Mutating a nanobody against the tautomerase PptA

The target was PptA, a tautomerase from Pectobacterium atrosepticum, and the binder was a nanobody (VHH) of 122 residues.

Target sequence: PHIDVKHFPRNLSEEEKKIVAEDLAAVLKKHFGSSNDSLSVAFNEIQPERWKDEVYDPIIKPHLDTLAKKPGYSY

Starting nanobody: EVQLVESGGGVVQPGGSLRLSCAASGFTVSGYDMYWYRQAAGIERELIASIEGEDYKLYVDSVKGRFTISRDNSENTMYLQMNSLRAEDTGLYYCASIVSSLGSPTRLSFYWGQGTLVTVSS

A model of the two together, with the target as the first chain:
Amino acid sequence: PHIDVKHFPRNLSEEEKKIVAEDLAAVLKKHFGSSNDSLSVAFNEIQPERWKDEVYDPIIKPHLDTLAKKPGYSY
Amino acid sequence: EVQLVESGGGVVQPGGSLRLSCAASGFTVSGYDMYWYRQAAGIERELIASIEGEDYKLYVDSVKGRFTISRDNSENTMYLQMNSLRAEDTGLYYCASIVSSLGSPTRLSFYWGQGTLVTVSS
């Protein structure tokens, strides 16, 4: 499995990113039974003024009725 | 109507300080994420600081330790305290927010102020 996290800017060190990635991977190990070597995690920083055009409109909005967890906001 | 109005810009010597204000109307500053951006000549606006949620503050590396973002709910105003100013801090400073419309509490729009000019020169 692969997790791509799109997020607003955060002051995370490389060590803090590793901790978050390990926690995310652990969730999929528990629920999917995935091996540690099968998992990858990426972090992609998106500027707040670009979220609508780069994330919400192309990725979230078209799939609102099928998302496993829906946002509480819209644009 | 949502409005953001910056003030407090000016000319200052290197090493000096300025405090920028962002007066908000049409929404309550405590209820929304708020941002400071800066635009130097010839480049795009860049995010430099944010205040999100209860009081989560973020700074880009170039200003961390020198700039402090805050907000005052009683004045409905966000601030940027800028210390140890450098020539590279020269630019137009904008406040911004993602705010819901009054008739649609979950529908958001991104709003910009008009900007306030900061010039750091010897």

The site considered here comprised two target loops, Phe8 to Asn11 and Gly72 to Tyr75, and a stretch leading from Glu45 in a strand, through Gln47, to Pro48 and Glu49 in a helix. Residues are numbered sequentially along each chain, without an antibody numbering scheme.

Nothing was measured in a laboratory: every structure and every outcome was a computed prediction. All mutations were in the nanobody, and each variant was built on and compared with the incumbent, the best design so far. The first incumbent was the starting nanobody, which could not be placed reliably on PptA.

1. Glu52→Gln + Arg107→Tyr removed a negative charge from CDR2 and exchanged a positive one in CDR3 for an aromatic ring. Neither original residue had assignable contacts. Relative to the incumbent, predicted affinity was lowered. The variant had no dependable pose either, so the loss could not be traced to a particular interaction.

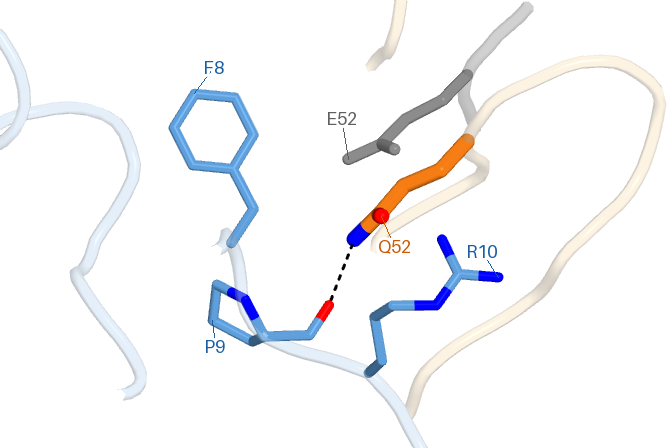
Glu52→Gln is shown with target Phe8, Pro9 and Arg10, with the old side chain in gray, the new one in orange and the target residues in blue. The close-ups each come from a single predicted structure, whose polar contacts are dashed; the discussion ignores those that don't recur across predictions.

2. Tyr59→Thr + Thr106→Ala shortened one side chain in CDR2 and another in CDR3, both with unknown partners. This variant's predicted affinity was about the same as the incumbent's. Its placement remained uncertain, and the starting design was kept.

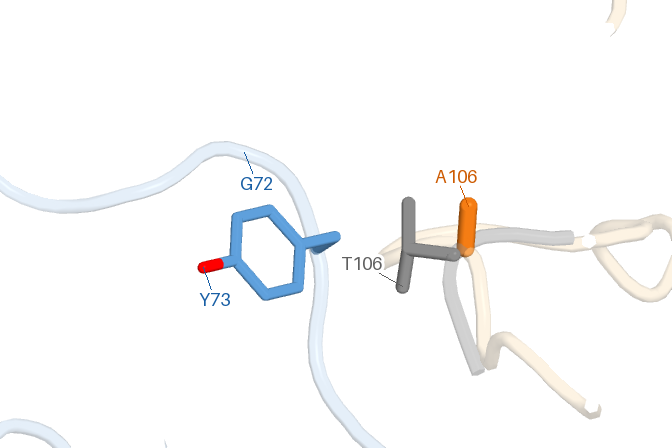
Thr106→Ala is shown with target Gly72 and Tyr73.

3. Tyr56→Phe + Leu58→Ile + Val99→Asn removed a hydroxyl and shifted an aliphatic branch in CDR2, and made a CDR3 position polar. In the prediction, this looked like a worse binder than the incumbent. No contacts could be trusted before or after, and the three effects could not be separated.

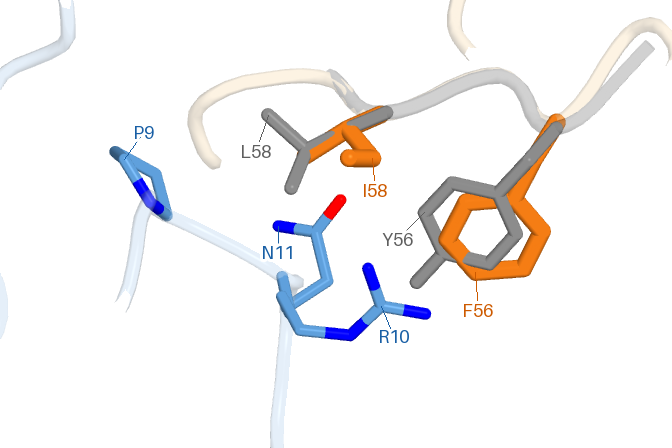
Leu58→Ile and Tyr56→Phe are shown with target Pro9, Arg10 and Asn11.

4. Tyr56→Phe + Leu58→Ile + Leu108→Pro joined the same CDR2 pair to a proline in CDR3. It left the modelled hold on the target looser. Proline restricts the backbone and removes a hydrogen-bond donor, but without a reliable pose its part in the loss was unknown.

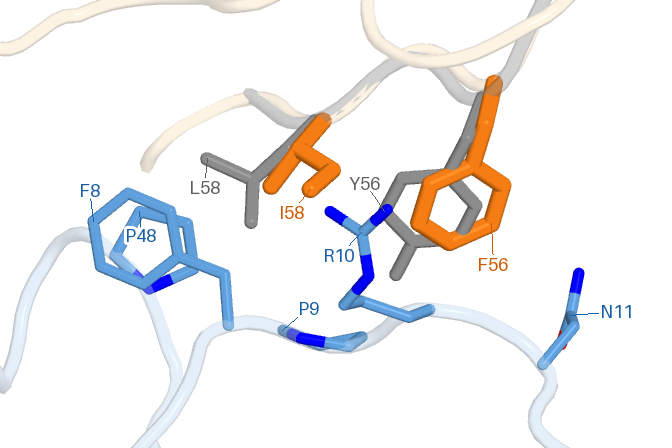
Leu58→Ile and Tyr56→Phe are shown with target Phe8 to Asn11 and Pro48, with the old binder laid onto the new pose.

5. Tyr56→Phe + Ile98→Leu + Pro105→Ser removed the CDR2 hydroxyl again, while reshaping a hydrophobic side chain and replacing a rigid proline in CDR3. Put simply, the nanobody was predicted to stick less tightly. A more flexible loop may have contributed, although no interface was defined well enough to tell.

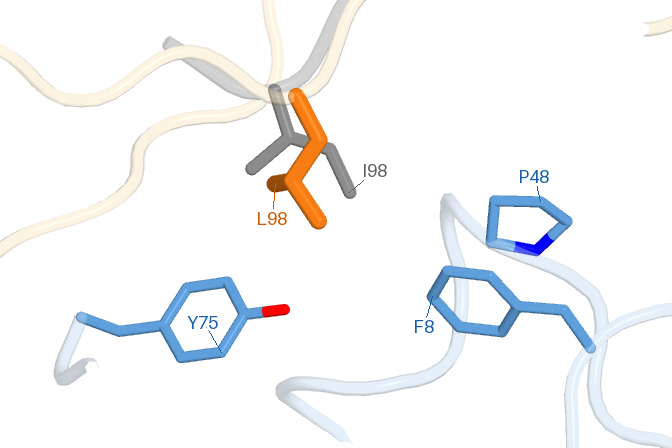
Ile98→Leu is shown with target Phe8, Pro48 and Tyr75.

6. Thr106→Ile + Phe110→Arg made one CDR3 position hydrophobic and put a charge in place of a ring at another. Computed affinity was lowered relative to the incumbent. Loss of an aromatic packing surface was one possible cause, but neither design had a settled pose.

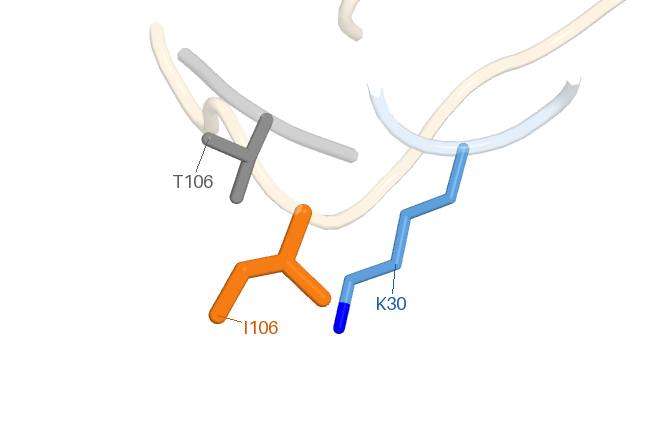
Thr106→Ile is shown with target Lys30, with the old binder laid onto the new pose.

7. Tyr35→Thr + Tyr59→Ser + Leu108→Gln replaced an aromatic or aliphatic side chain in each CDR with a more polar one. The variant's predicted affinity decreased. It had less nonpolar surface to bury, which may have mattered, though its contacts were as uncertain as the incumbent's.

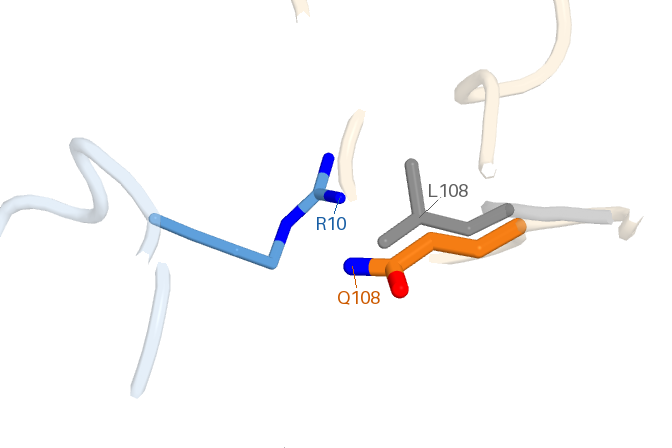
Leu108→Gln is shown with target Arg10, with the old binder superimposed on the new pose.

8. Thr106→Ile + Leu108→Ile placed two β-branched hydrophobic residues close together in CDR3. As modelled, the variant looked like a poorer binder than the incumbent. Its position on PptA was unresolved and offered no explanation.

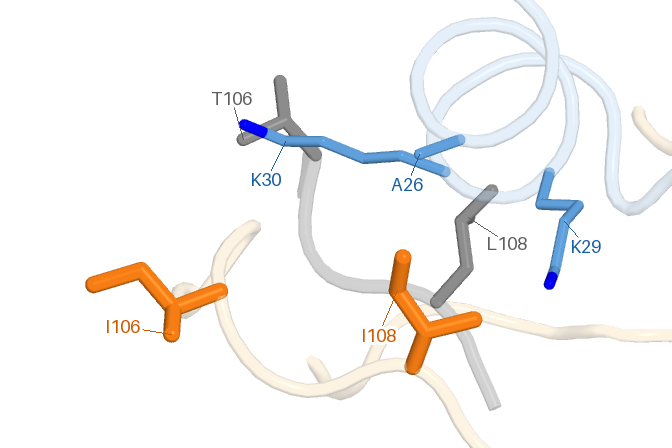
Leu108→Ile and Thr106→Ile are shown with target Ala26, Lys29 and Lys30, with the old binder superimposed on the new pose.

9. Tyr56→Phe + Thr106→Gly removed a hydroxyl from CDR2 and a whole side chain from CDR3. The predicted hold was looser, again without a credible pose. Every variant containing Phe56 had so far fared worse, but none had tested it alone.

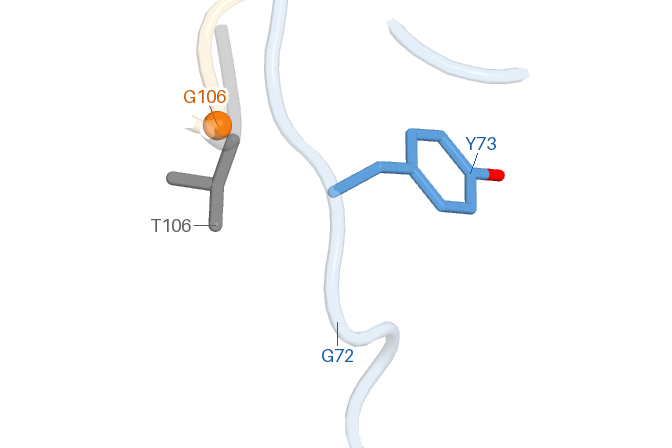
Thr106→Gly is shown with target Gly72 and Tyr73.

10. Leu58→Tyr + Thr106→Arg enlarged two residues of the starting design, in CDR2 and CDR3, neither with established contacts. Put simply, the pair made the nanobody stick far more tightly in the prediction, and this variant became the incumbent. A defined pose emerged, in which binder Tyr58 lay against target Pro9, Arg10 and Asn11, and binder Arg106 formed a hydrogen bond with target Ser74, backbone to backbone. A broad aromatic ring plausibly suited the proline and the aliphatic stem of the target's arginine. The backbone bond did not itself require arginine at 106, and neither mutation could be credited alone.

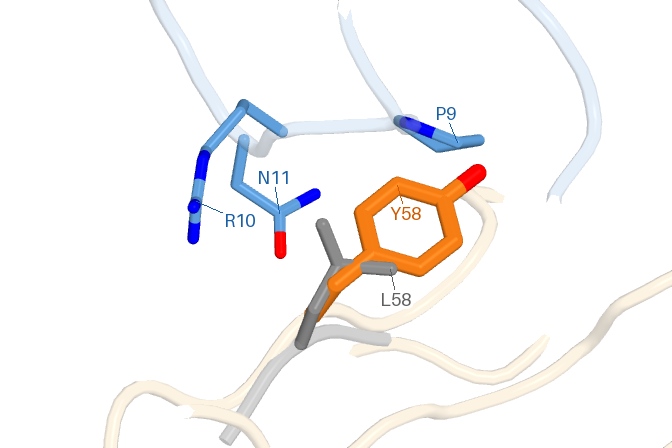
Leu58→Tyr is shown with target Pro9, Arg10 and Asn11.

11. Gly31→Asn + Ile98→Leu altered a CDR1 glycine with no lasting target contact and a CDR3 isoleucine that grazed target Tyr75. Predicted affinity was neither appreciably raised nor lowered, and the incumbent stayed. Asn31 found no steady partner, while Leu98 brushed target Phe8 and Tyr75. The backbone bond between binder Arg106 and target Ser74 was lost, perhaps offsetting any small gain in packing.

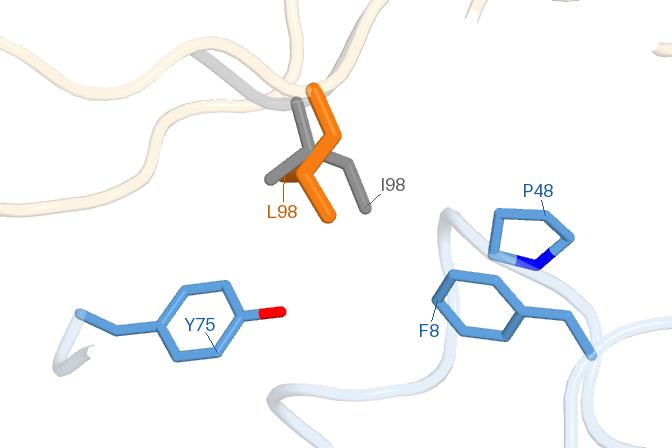
Ile98→Leu is shown with target Phe8, Pro48 and Tyr75.

12. Glu54→Asp + Asp55→Gly + Ser104→Pro changed two acidic CDR2 residues and a CDR3 serine, none of which consistently touched PptA. The variant's computed affinity was essentially maintained, and it was not adopted. The new residues also stayed off the target, which may explain why they were tolerated. Binder Arg107 stopped resting against target Tyr75, with no evident net cost.

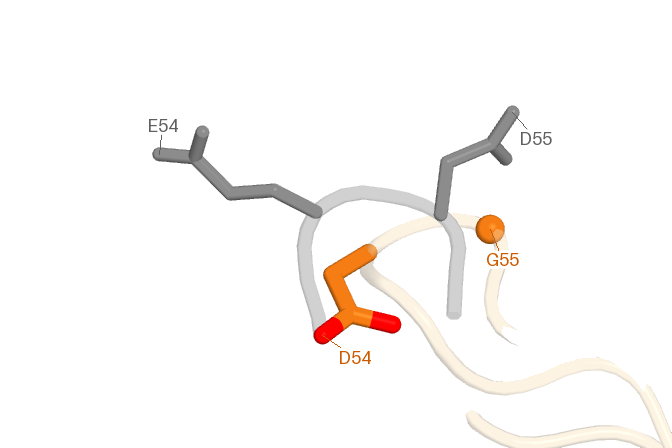
Glu54→Asp and Asp55→Gly are shown, with no target residue near enough to draw.

13. Glu54→Asp + Ile98→Leu + Ser104→Pro recombined mutations from the preceding two variants. Of the old residues, only Ile98 reached the target, touching Tyr75 lightly. The variant looked like a better binder in the prediction and became the incumbent. Leu98 now packed against target Phe8, whereas Asp54 and Pro104 made no steady contact, and binder Arg107 again lost its packing with target Tyr75. Leucine branches farther from the backbone than isoleucine and may have met the phenyl ring more easily. Since it had brought no gain in variants 5 and 11, any benefit probably depended on context, such as a CDR3 stiffened by Pro104.

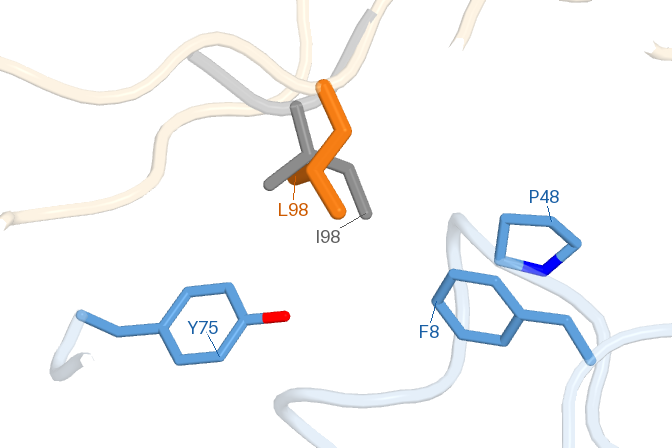
Ile98→Leu is shown alongside target Phe8, Pro48 and Tyr75.

14. Gly31→Asn + Tyr32→Ser + Asp55→Gly changed two CDR1 positions and one in CDR2, all without persistent target contacts. It left the predicted hold slightly tighter, and all three mutations were carried forward. None of the new residues engaged PptA steadily, and binder Arg107 lost a hydrogen bond to the backbone of target Tyr75. The contacts therefore did not explain the small gain.

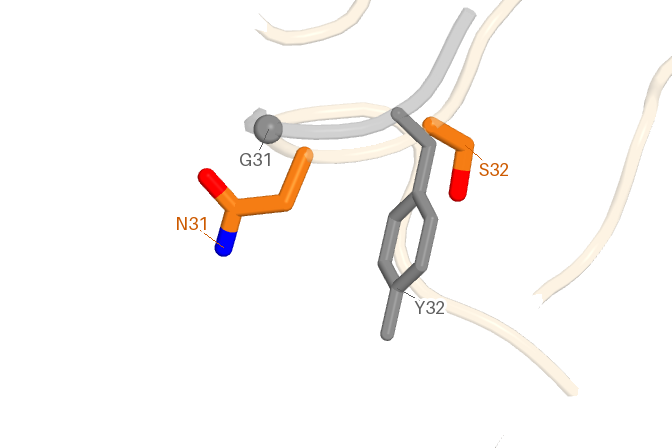
Gly31→Asn and Tyr32→Ser are shown, with no target residue near enough to draw.

15. Tyr56→Phe + Tyr58→Leu + Arg106→Ser changed three interface residues. Tyr56 had packed against target Arg10 and hydrogen-bonded to the backbone of Asn11, while Tyr58 had covered target Pro9 to Asn11. Arg106 had leaned on target Tyr73 and made backbone bonds with Gly72 and Ser74. Put simply, the variant was predicted to stick far less tightly, and it was discarded. Phe56 still met target Arg10 but lacked the hydroxyl for the hydrogen bond. Leu58 kept the same partners with a smaller side chain, and Ser106 kept the backbone bonds but lost target Tyr73. Elsewhere, binder Leu47 parted from target Pro48, and binder Pro105 gained contact with target Ser74. Poorer engagement of both target loops was a likely cause, though each mutation's share was unknown.

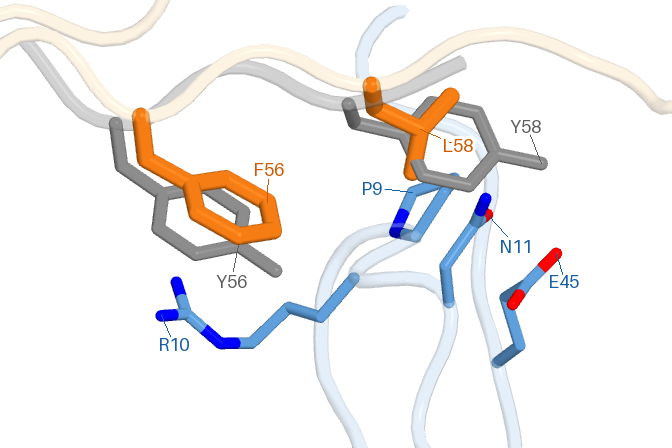
Tyr58→Leu and Tyr56→Phe are shown with target Pro9, Arg10, Asn11 and Glu45.

16. Tyr35→Lys + Arg106→Leu replaced a CDR1 ring that rested on target Pro48 and the CDR3 arginine that lay along target Gly72 to Ser74. Predicted affinity was greatly lowered, and the incumbent was retained. The contacts did not account for this: Lys35 still touched Pro48, Leu106 preserved the backbone bonds and the packing against Tyr73, and binder Arg107 regained its hydrogen bond to the backbone of target Tyr75. A flexible, charged lysine may have been a poor substitute for a ring against proline, or the arginine's length and charge may have mattered.

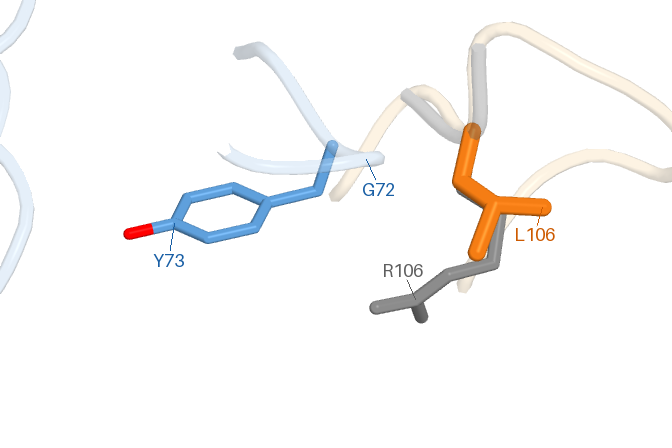
Arg106→Leu is shown with target Gly72 and Tyr73.

The best design overall was variant 14, which carried Gly31→Asn + Tyr32→Ser + Glu54→Asp + Asp55→Gly + Leu58→Tyr + Ile98→Leu + Ser104→Pro + Thr106→Arg. It was predicted to bind far better than the starting nanobody, with moderate confidence in the modelled interface.

Final nanobody: EVQLVESGGGVVQPGGSLRLSCAASGFTVSNSDMYWYRQAAGIERELIASIEGDGYKYYVDSVKGRFTISRDNSENTMYLQMNSLRAEDTGLYYCASLVSSLGPPRRLSFYWGQGTLVTVSS

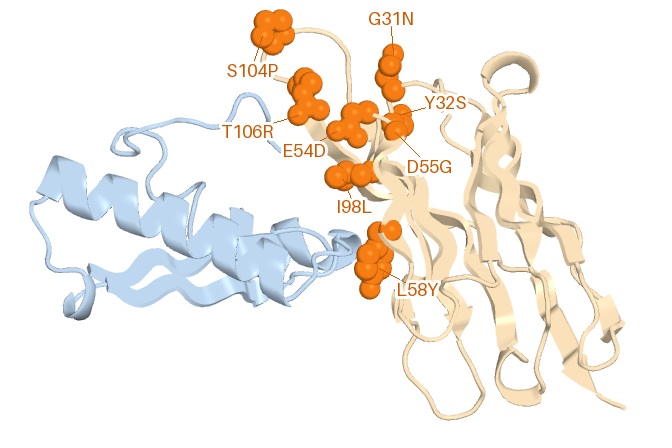
The whole final complex is shown with the target in pale blue, the binder in pale orange and the side chains that differ from the start as orange spheres.

The predictions favored a binder that engaged both target loops and the helical patch at Pro48 and Glu49. Against target Pro9 to Asn11, they favored tyrosines at binder positions 56 and 58, with rings for packing and, at 56, a hydroxyl for the Asn11 backbone. Binder Glu52 supplied a negative charge for a salt bridge with target Arg10, and the backbone of binder Tyr59 bonded to Asn11. Target Phe8 was met by an aliphatic Leu98, favored in the company of Asp54 and Pro104.

Along target Gly72 to Tyr75, the preferred CDR3 paired backbone with backbone through Arg106 and Leu108. Both side chains rested on target Tyr73, and the leucine also reached Tyr75. The helical patch was covered by large, mostly aromatic binder residues: Tyr35, Leu47 and Phe110 against Pro48, and Tyr37, Phe110 and Trp112 against Glu49, with a hydrogen bond from Tyr37. Of these, the framework residues Tyr37, Leu47 and Trp112 were never varied.

The predictions disfavored combinations that removed the Tyr56 hydroxyl, neutralized Glu52, replaced Leu108 or Arg106, or gave up the rings at 35, 58 or 110. Because every variant carried several mutations, these preferences were inferences from combinations. Positions without steady target contact, namely 31, 32, 54, 55 and 104, appeared to offer the most freedom.